User: What chemical problem does this site on the polyketide cyclase from Dielma fastidiosa pose for a nanobody?

Expert: It sets greasy helical side chains beside strands and loops bearing charges and polar groups. A binder must cover the former without burying the latter unpartnered. All structures and binding outcomes here are computed, not measured.

User: The target sequence is: MTSSKIKMTIDAPLTCVWEVVTSLENYTWRSDISKLEVINDKQFVEISQEGISTYFTITVTKPYQQWAFDIENDNMTGHWIGNFTDHETYTEVEFIETVTAKKILMKPFIKMYLKKQQAIYCQDLKRAVKDRN

The starting nanobody is: QVQLQESGGGLVQPGGSLRLSCAASGRISSNSYMSWFRQAPGKEREFVAVADRSTDDTFYADSVQGRFTVSRDDAKNTVYLQMNSLKPEDTAVYYCAIIEVLRYLGPIVYWGQGTQVTVSA

Structure prediction before any mutation:
Amino acid sequence: MTSSKIKMTIDAPLTCVWEVVTSLENYTWRSDISKLEVINDKQFVEISQEGISTYFTITVTKPYQQWAFDIENDNMTGHWIGNFTDHETYTEVEFIETVTAKKILMKPFIKMYLKKQQAIYCQDLKRAVKDRN
Amino acid sequence: QVQLQESGGGLVQPGGSLRLSCAASGRISSNSYMSWFRQAPGKEREFVAVADRSTDDTFYADSVQGRFTVSRDDAKNTVYLQMNSLKPEDTAVYYCAIIEVLRYLGPIVYWGQGTQVTVSA
Repeated sequence: MTSSKIKMTIDAPLTCVWEVVTSLENYTWRSDISKLEVINDKQFVEISQEGISTYFTITVTKPYQQWAFDIENDNMTGHWIGNFTDHETYTEVEFIETVTAKKILMKPFIKMYLKKQQAIYCQDLKRAVKDRN
Repeated sequence: QVQLQESGGGLVQPGGSLRLSCAASGRISSNSYMSWFRQAPGKEREFVAVADRSTDDTFYADSVQGRFTVSRDDAKNTVYLQMNSLKPEDTAVYYCAIIEVLRYLGPIVYWGQGTQVTVSA
């Protein structure tokens, strides 16, 4: 089990950041997925640009405070926690991801992978909140 | 498709050195890992070393730390493994692998055919 945390500021109000992160309908700001399909009120599927399906089960929804979910696919299990702190004109975010690889060959790469994926996610998020048109 | 060809294997005495090369043909993503694995007779394939193509980061298995150095030449699409202070326990087929780690560990893994390294007294 490997964990990675990123903490950063987003130059946007909390309501904007929260709505971008938690929207299951407007996901095109994500550069790493091709599609998001809602299964029910707690579950959704992300399909990567390469066609890999990953299943998500929402575990916590505390509006404008915390969003969390479990992650499952053929290659890994995981858990993601997003914490949001209001600073009026900017928002502090903390994203924590914990992953267990199912394939032994991937275990040496988990930490480097998590850091890369967190960086891509945060870069996409900053871009999305900066320009809404 | 990416095709990988290792070279540089052979027979060497304990304490000796070898340098392995792996040339890749085809397109390799800048988000890939260029890595080395090995498999001794009767054992499972195990990780040896990795170079992150997008950075200068490297990582090594504990058993080779301080003795082996991975490097790359991106212009030639080639990864190298410098193996120093070789031990009989390093005897194995060494495989090059290019790993494109996609979201949530959905990798595309390209394997070479392997090169034999034998360390014997």

Numbering is sequential along each chain, not an antibody scheme. The first trial is S to E at position 54 in CDR2, where serine hydrogen-bonds to target K116. Does it weaken or strengthen the predicted association?

Expert: It does neither. A salt bridge replaces the hydrogen bond, apparently an even trade, and the starting design remains the running best.

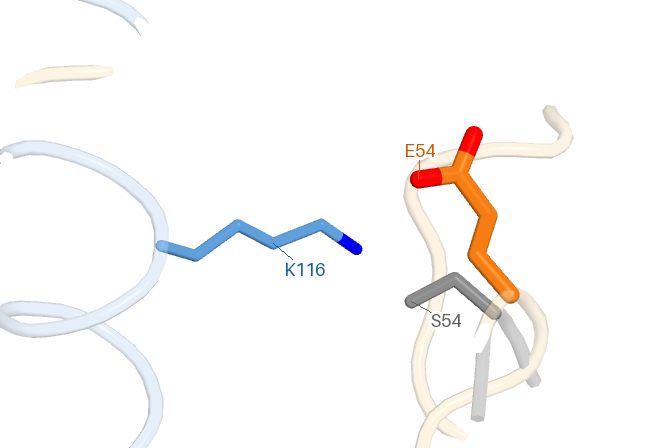
S to E at position 54 beside target K116, with the old side chain gray, the new orange and the target blue. These views use one predicted model apiece and draw its polar contacts as dashes; the text counts only contacts that most of the models share.

User: In CDR3, take L to R at position 102 and L to Q at 105. The first leucine touches target E50 and I52, the second M76, A101 and Y113. Would switching improve our predicted hit?

Expert: No, a setback. The model cannot place the binder reliably. Losing greasy contact may be responsible, at either position.

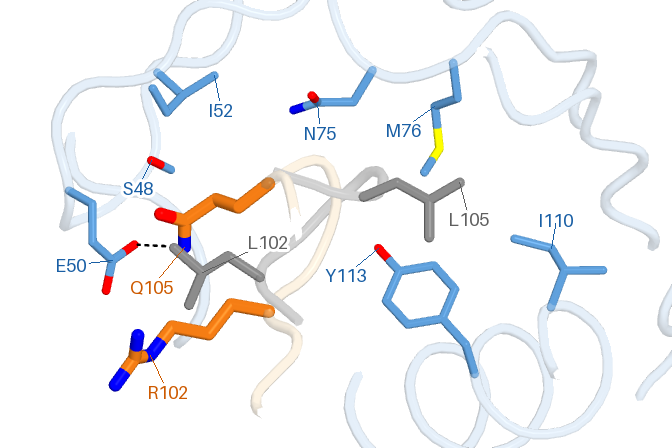
L to R at 102 and L to Q at 105, near target E50, I52, M76 and Y113.

User: In CDR1, try N to D at position 31 and Y to D at 33. N31 grazes target K116; Y33 rests on F109 and M112. Is predicted binding worse?

Expert: Yes, and the placement becomes uncertain. Aspartate probably suits that oily patch poorly, though neither replacement is tested alone.

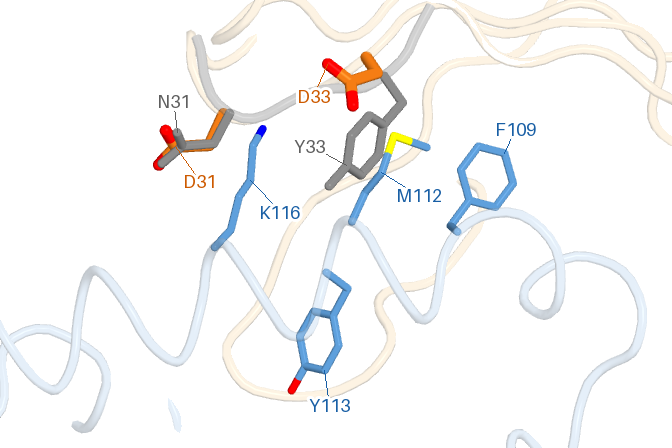
N to D at 31 and Y to D at 33, overlaid on the earlier pose near target F109, M112 and K116.

User: Consider D to G at position 52 and Y to M at 104. D52 in CDR2 salt-bridges target K116. Y104 in CDR3 contacts target T54, F56, I71 and M76, with backbone hydrogen bonds to N73 and Y113. Which way does predicted affinity move?

Expert: Downward, with no dependable arrangement. Losing the charge pair or disturbing CDR3 could each explain it.

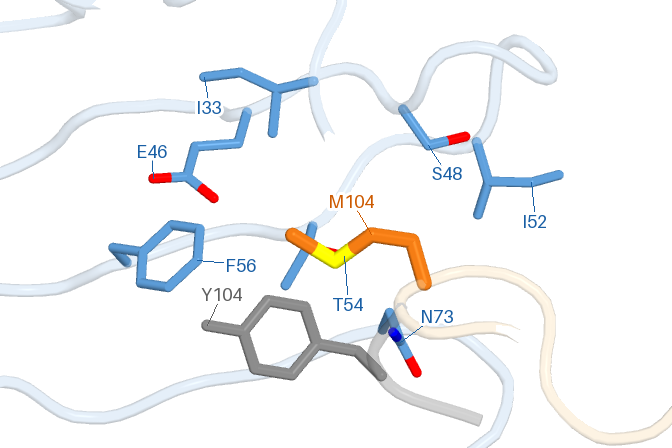
Y to M at 104, near target T54, F56 and N73.

User: Does Y to H at position 104 alone, starting from those same contacts, weaken or strengthen modelled binding?

Expert: It weakens it, leaving the pose unresolved. Histidine may be too polar for those neighbors while still taking up room.

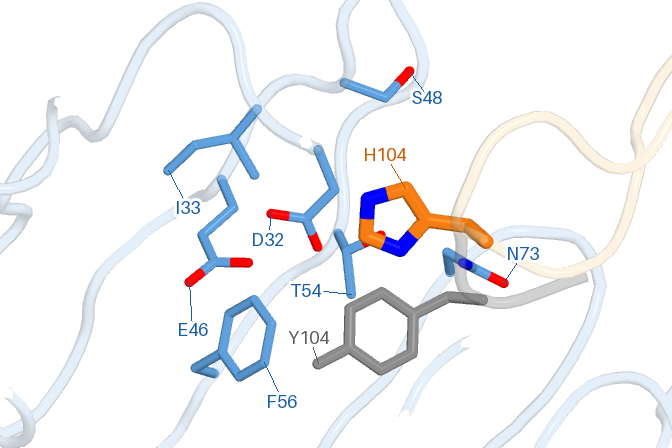
Y to H at 104, near target T54, F56 and N73.

User: Take L to Y at position 102 and G to A at 106, both in CDR3. L102 meets target E50 and I52; G106 only brushes I52 and N75. Would this improve the predicted hit?

Expert: Yes, greatly, and it becomes the running best. Y102 keeps only E50, and A106 still barely reaches the target. Binder L105 gains target M106 and I110, and binder Y104 hydrogen-bonds to R30. The loop may be better seated, but the edited residues' own contacts explain little.

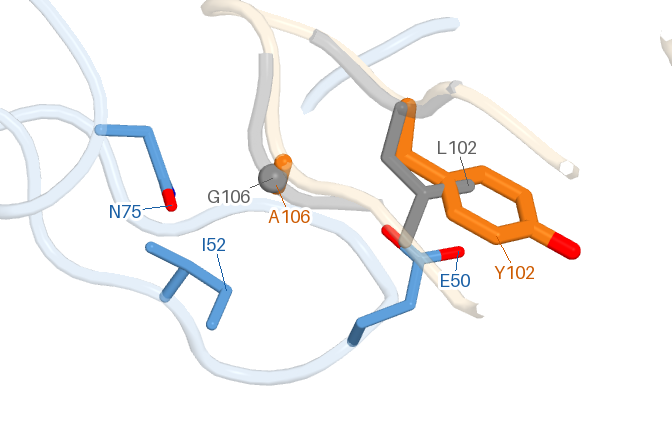
L to Y at 102 and G to A at 106, near target E50, I52 and N75.

User: Also in CDR3, try V to I at position 101 and P to Y at 107. Both touch target M106, and V101 touches Y113 too. Is predicted binding worse than the running best?

Expert: No, it is better, and both carry forward. I101 adds target F109, Y107 adds target K103 and L105, and binder D57 pairs with K115, although binder L105 loses some contact. Fuller helix coverage plausibly helps.

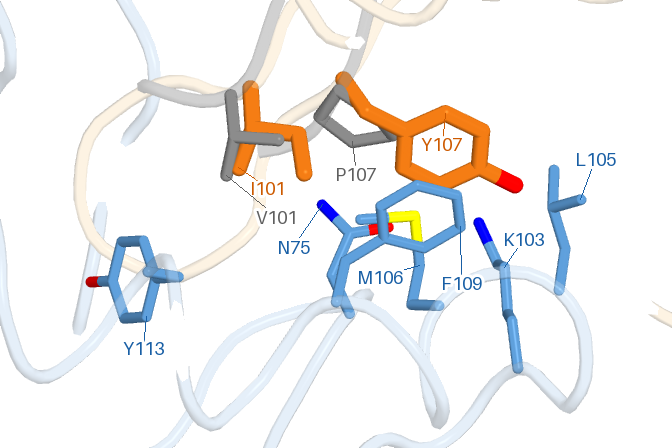
V to I at 101 and P to Y at 107, near target K103, L105, M106 and F109.

User: Consider D to L at position 57 in CDR2, and R to Y at 103 in CDR3. D57 pairs with target K115; R103 pairs with D32, touches Q117 and sits near the like-charged R30. Where does expected affinity go?

Expert: It stays put, as does the running best. L57 finds no lasting partner, while Y103 hydrogen-bonds to target R30 and E46. New contacts may offset the lost salt bridges.

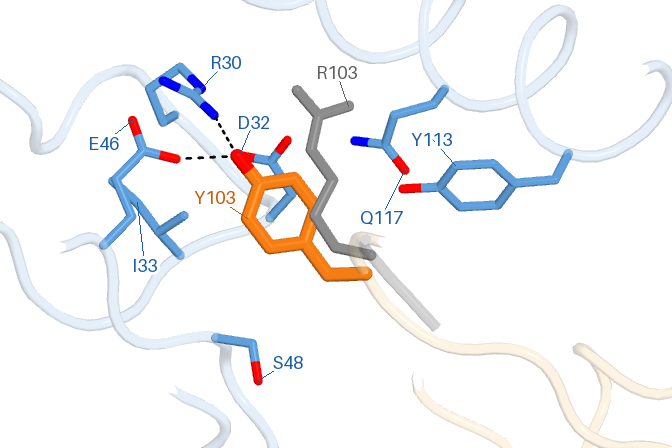
R to Y at 103, near target R30, D32 and E46.

User: Take Y to L at position 102 and Y to P at 107. Y102 touches target E50; Y107 touches target K103, L105 and M106. Is the predicted association weaker or stronger?

Expert: Neither, so the tyrosines stay. L102 keeps E50, and P107 only M106. Since both reversions are tolerated, A106 and I101 probably account for much of the earlier gains.

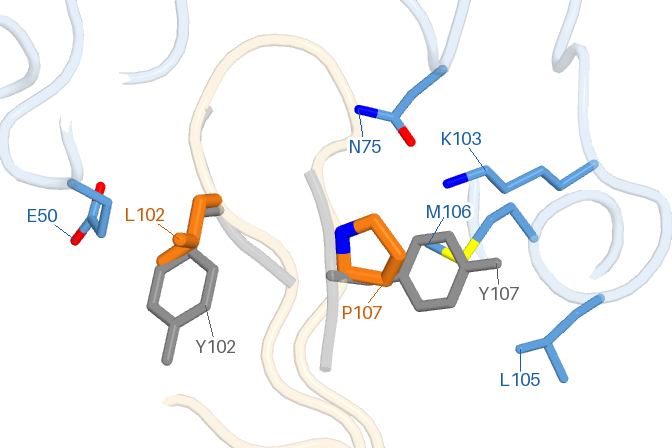
Y to L at 102 and Y to P at 107, near target E50 and M106.

User: Try Y to G at position 104. The tyrosine now hydrogen-bonds to target R30 and E46, besides touching T54, F56, I71 and M76. Would switching improve the predicted hit?

Expert: Yes, and this becomes the running best. G104 keeps the backbone bonds to target N73 and Y113 and adds N75, while binder R103 gains a salt bridge to E46. Glycine may let the backbone settle and make room for arginine, which histidine and methionine might not, though those were tried in an earlier loop.

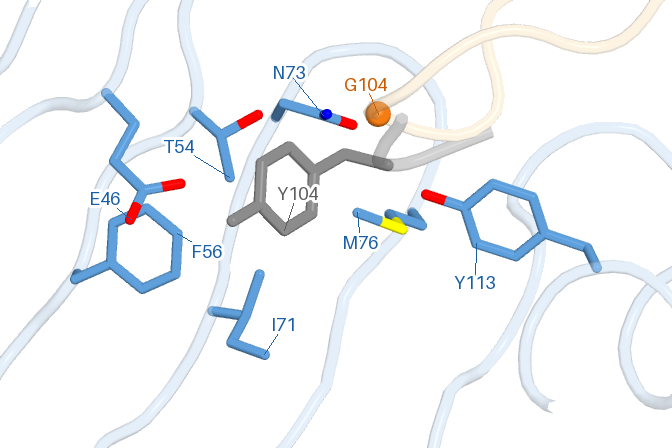
Y to G at 104, near target E46, F56, N73 and Y113.

User: With A to F at position 106, where alanine now touches target I52, is predicted binding worse?

Expert: No, it is equivalent, and alanine stays. The ring also reaches target E50, but that charged neighbor probably offers it little.

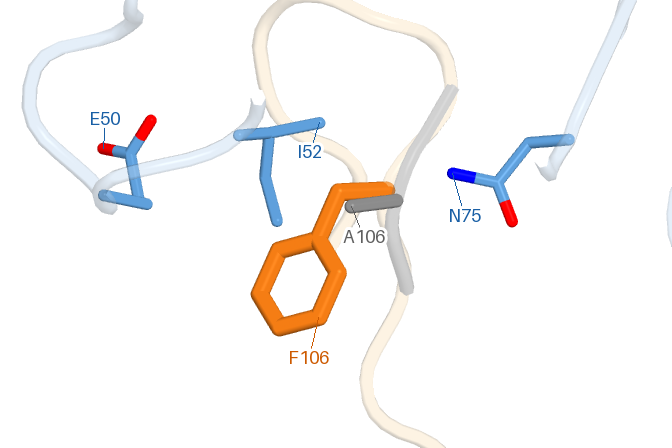
A to F at 106, near target E50 and I52.

User: Consider N to P at position 31 in CDR1, and V to A at 109 in CDR3. N31 now hydrogen-bonds to target K116; V109 skims target L105. Which way does predicted affinity move?

Expert: Sharply downward, without a trustworthy pose. Proline cannot make that bond and may distort CDR1, but the lost valine could matter too.

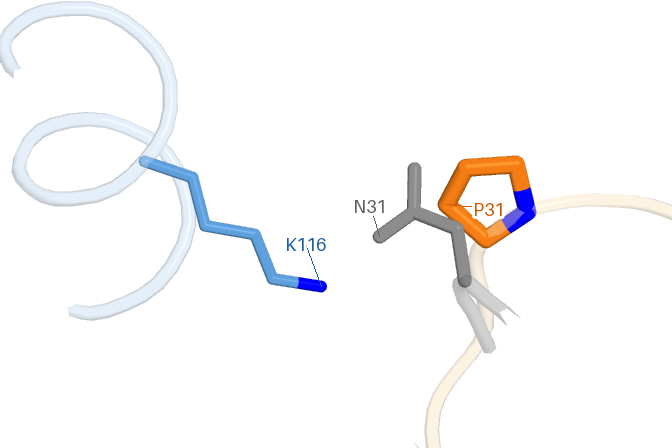
N to P at 31, overlaid on the earlier pose beside target K116.

User: Take S to R at position 35 in CDR1, and I to V at 99 in CDR3. Both original residues lie against target F109. Does the modelled association weaken or strengthen?

Expert: It weakens greatly, and the binder shifts. R35 hydrogen-bonds to target Y113, V99 loses steady contact, and binder Y33 leaves F109, M112 and K116. The pair likely spoils the fit around F109.

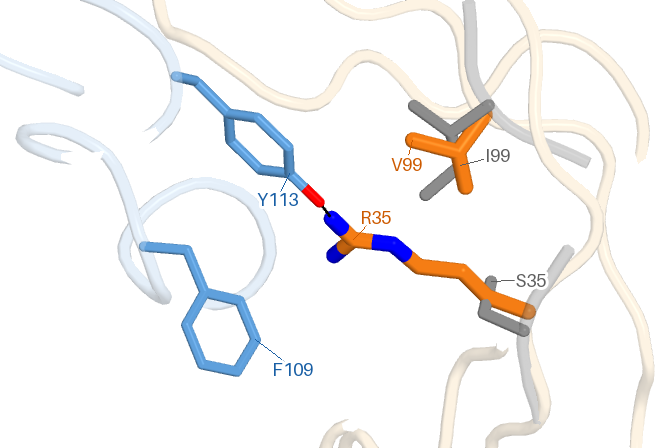
S to R at 35 and I to V at 99 near target F109 and Y113, with the old binder overlaid on the new pose.

User: Try G to Y at position 104 and Y to P at 107. G104's backbone binds target N73, N75 and Y113; Y107 touches target L105 and M106. Would this improve the predicted hit?

Expert: No, a setback. Y104 regains ring contacts but lacks the N75 bond, binder R103 loses E46, and P107 touches only M106. Proline was tolerated earlier, so position 104 is the likelier cause.

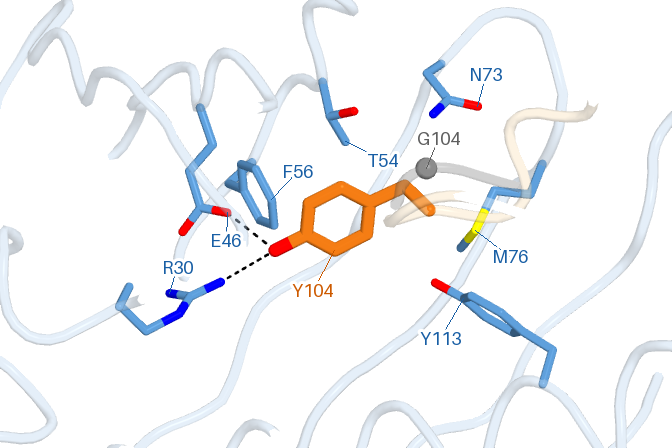
G to Y at 104, near target R30, E46, F56 and N73.

User: With D to Y at position 57, where this CDR2 aspartate now hardly meets target M112, is predicted binding worse?

Expert: No, it is equivalent, and aspartate stays. Y57 leans on M112, but binder V50 loses that contact and S35 loses F109, so the changes may cancel.

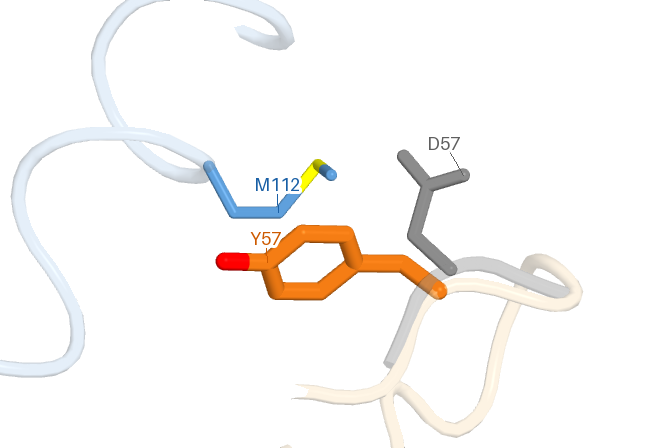
D to Y at 57, beside target M112.

User: Consider R to Q at position 103 and L to Y at 105. R103 salt-bridges target D32 and E46; binder L105 nestles among target M76, A101, M106 and Y113. Where does predicted affinity go?

Expert: Steeply downward. Q103 takes over G104's backbone bonds to target N73 and N75, and Y105 lies against target N75 and K103. The loop seems to slip out of register, though neither replacement can be blamed alone.

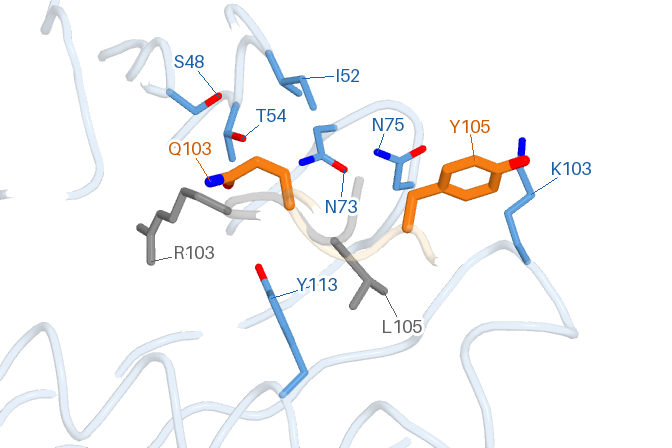
R to Q at 103 and L to Y at 105, near target N73, N75, K103 and Y113.

User: Which design is best overall?

Expert: The one carrying I101, Y102, G104, A106 and Y107, predicted to bind far better than the start, with a confidently modelled interface: QVQLQESGGGLVQPGGSLRLSCAASGRISSNSYMSWFRQAPGKEREFVAVADRSTDDTFYADSVQGRFTVSRDDAKNTVYLQMNSLKPEDTAVYYCAIIEIYRGLAYIVYWGQGTQVTVSA

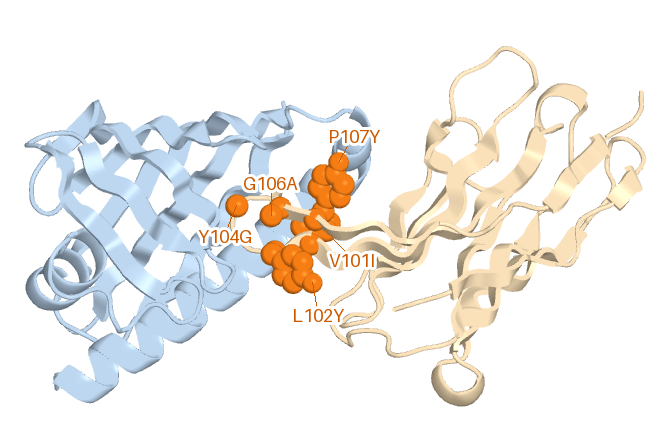
The final complex, with the target pale blue, the binder pale orange and changed side chains as orange spheres.

User: What does this target want from a binder?

Expert: The predictions favor hydrophobic cover for the target's helical L105, M106, F109 and Y113, supplied by binder Y33, F37, F47, V50, I99, I101 and W111, with small S35 alongside. Polar N31, D52 and S54 meet target K116.

In CDR3, they favor glycine at 104 for backbone hydrogen bonding, arginine at 103 to pair with target D32 and E46, leucine at 105, and alanine or phenylalanine at 106. Positions 54, 57, 102 and 107 tolerate some alternatives.

They disfavor histidine at 104. On evidence from paired replacements only, they also caution against charge at 33 or 35, proline at 31, and glutamine or tyrosine at 105.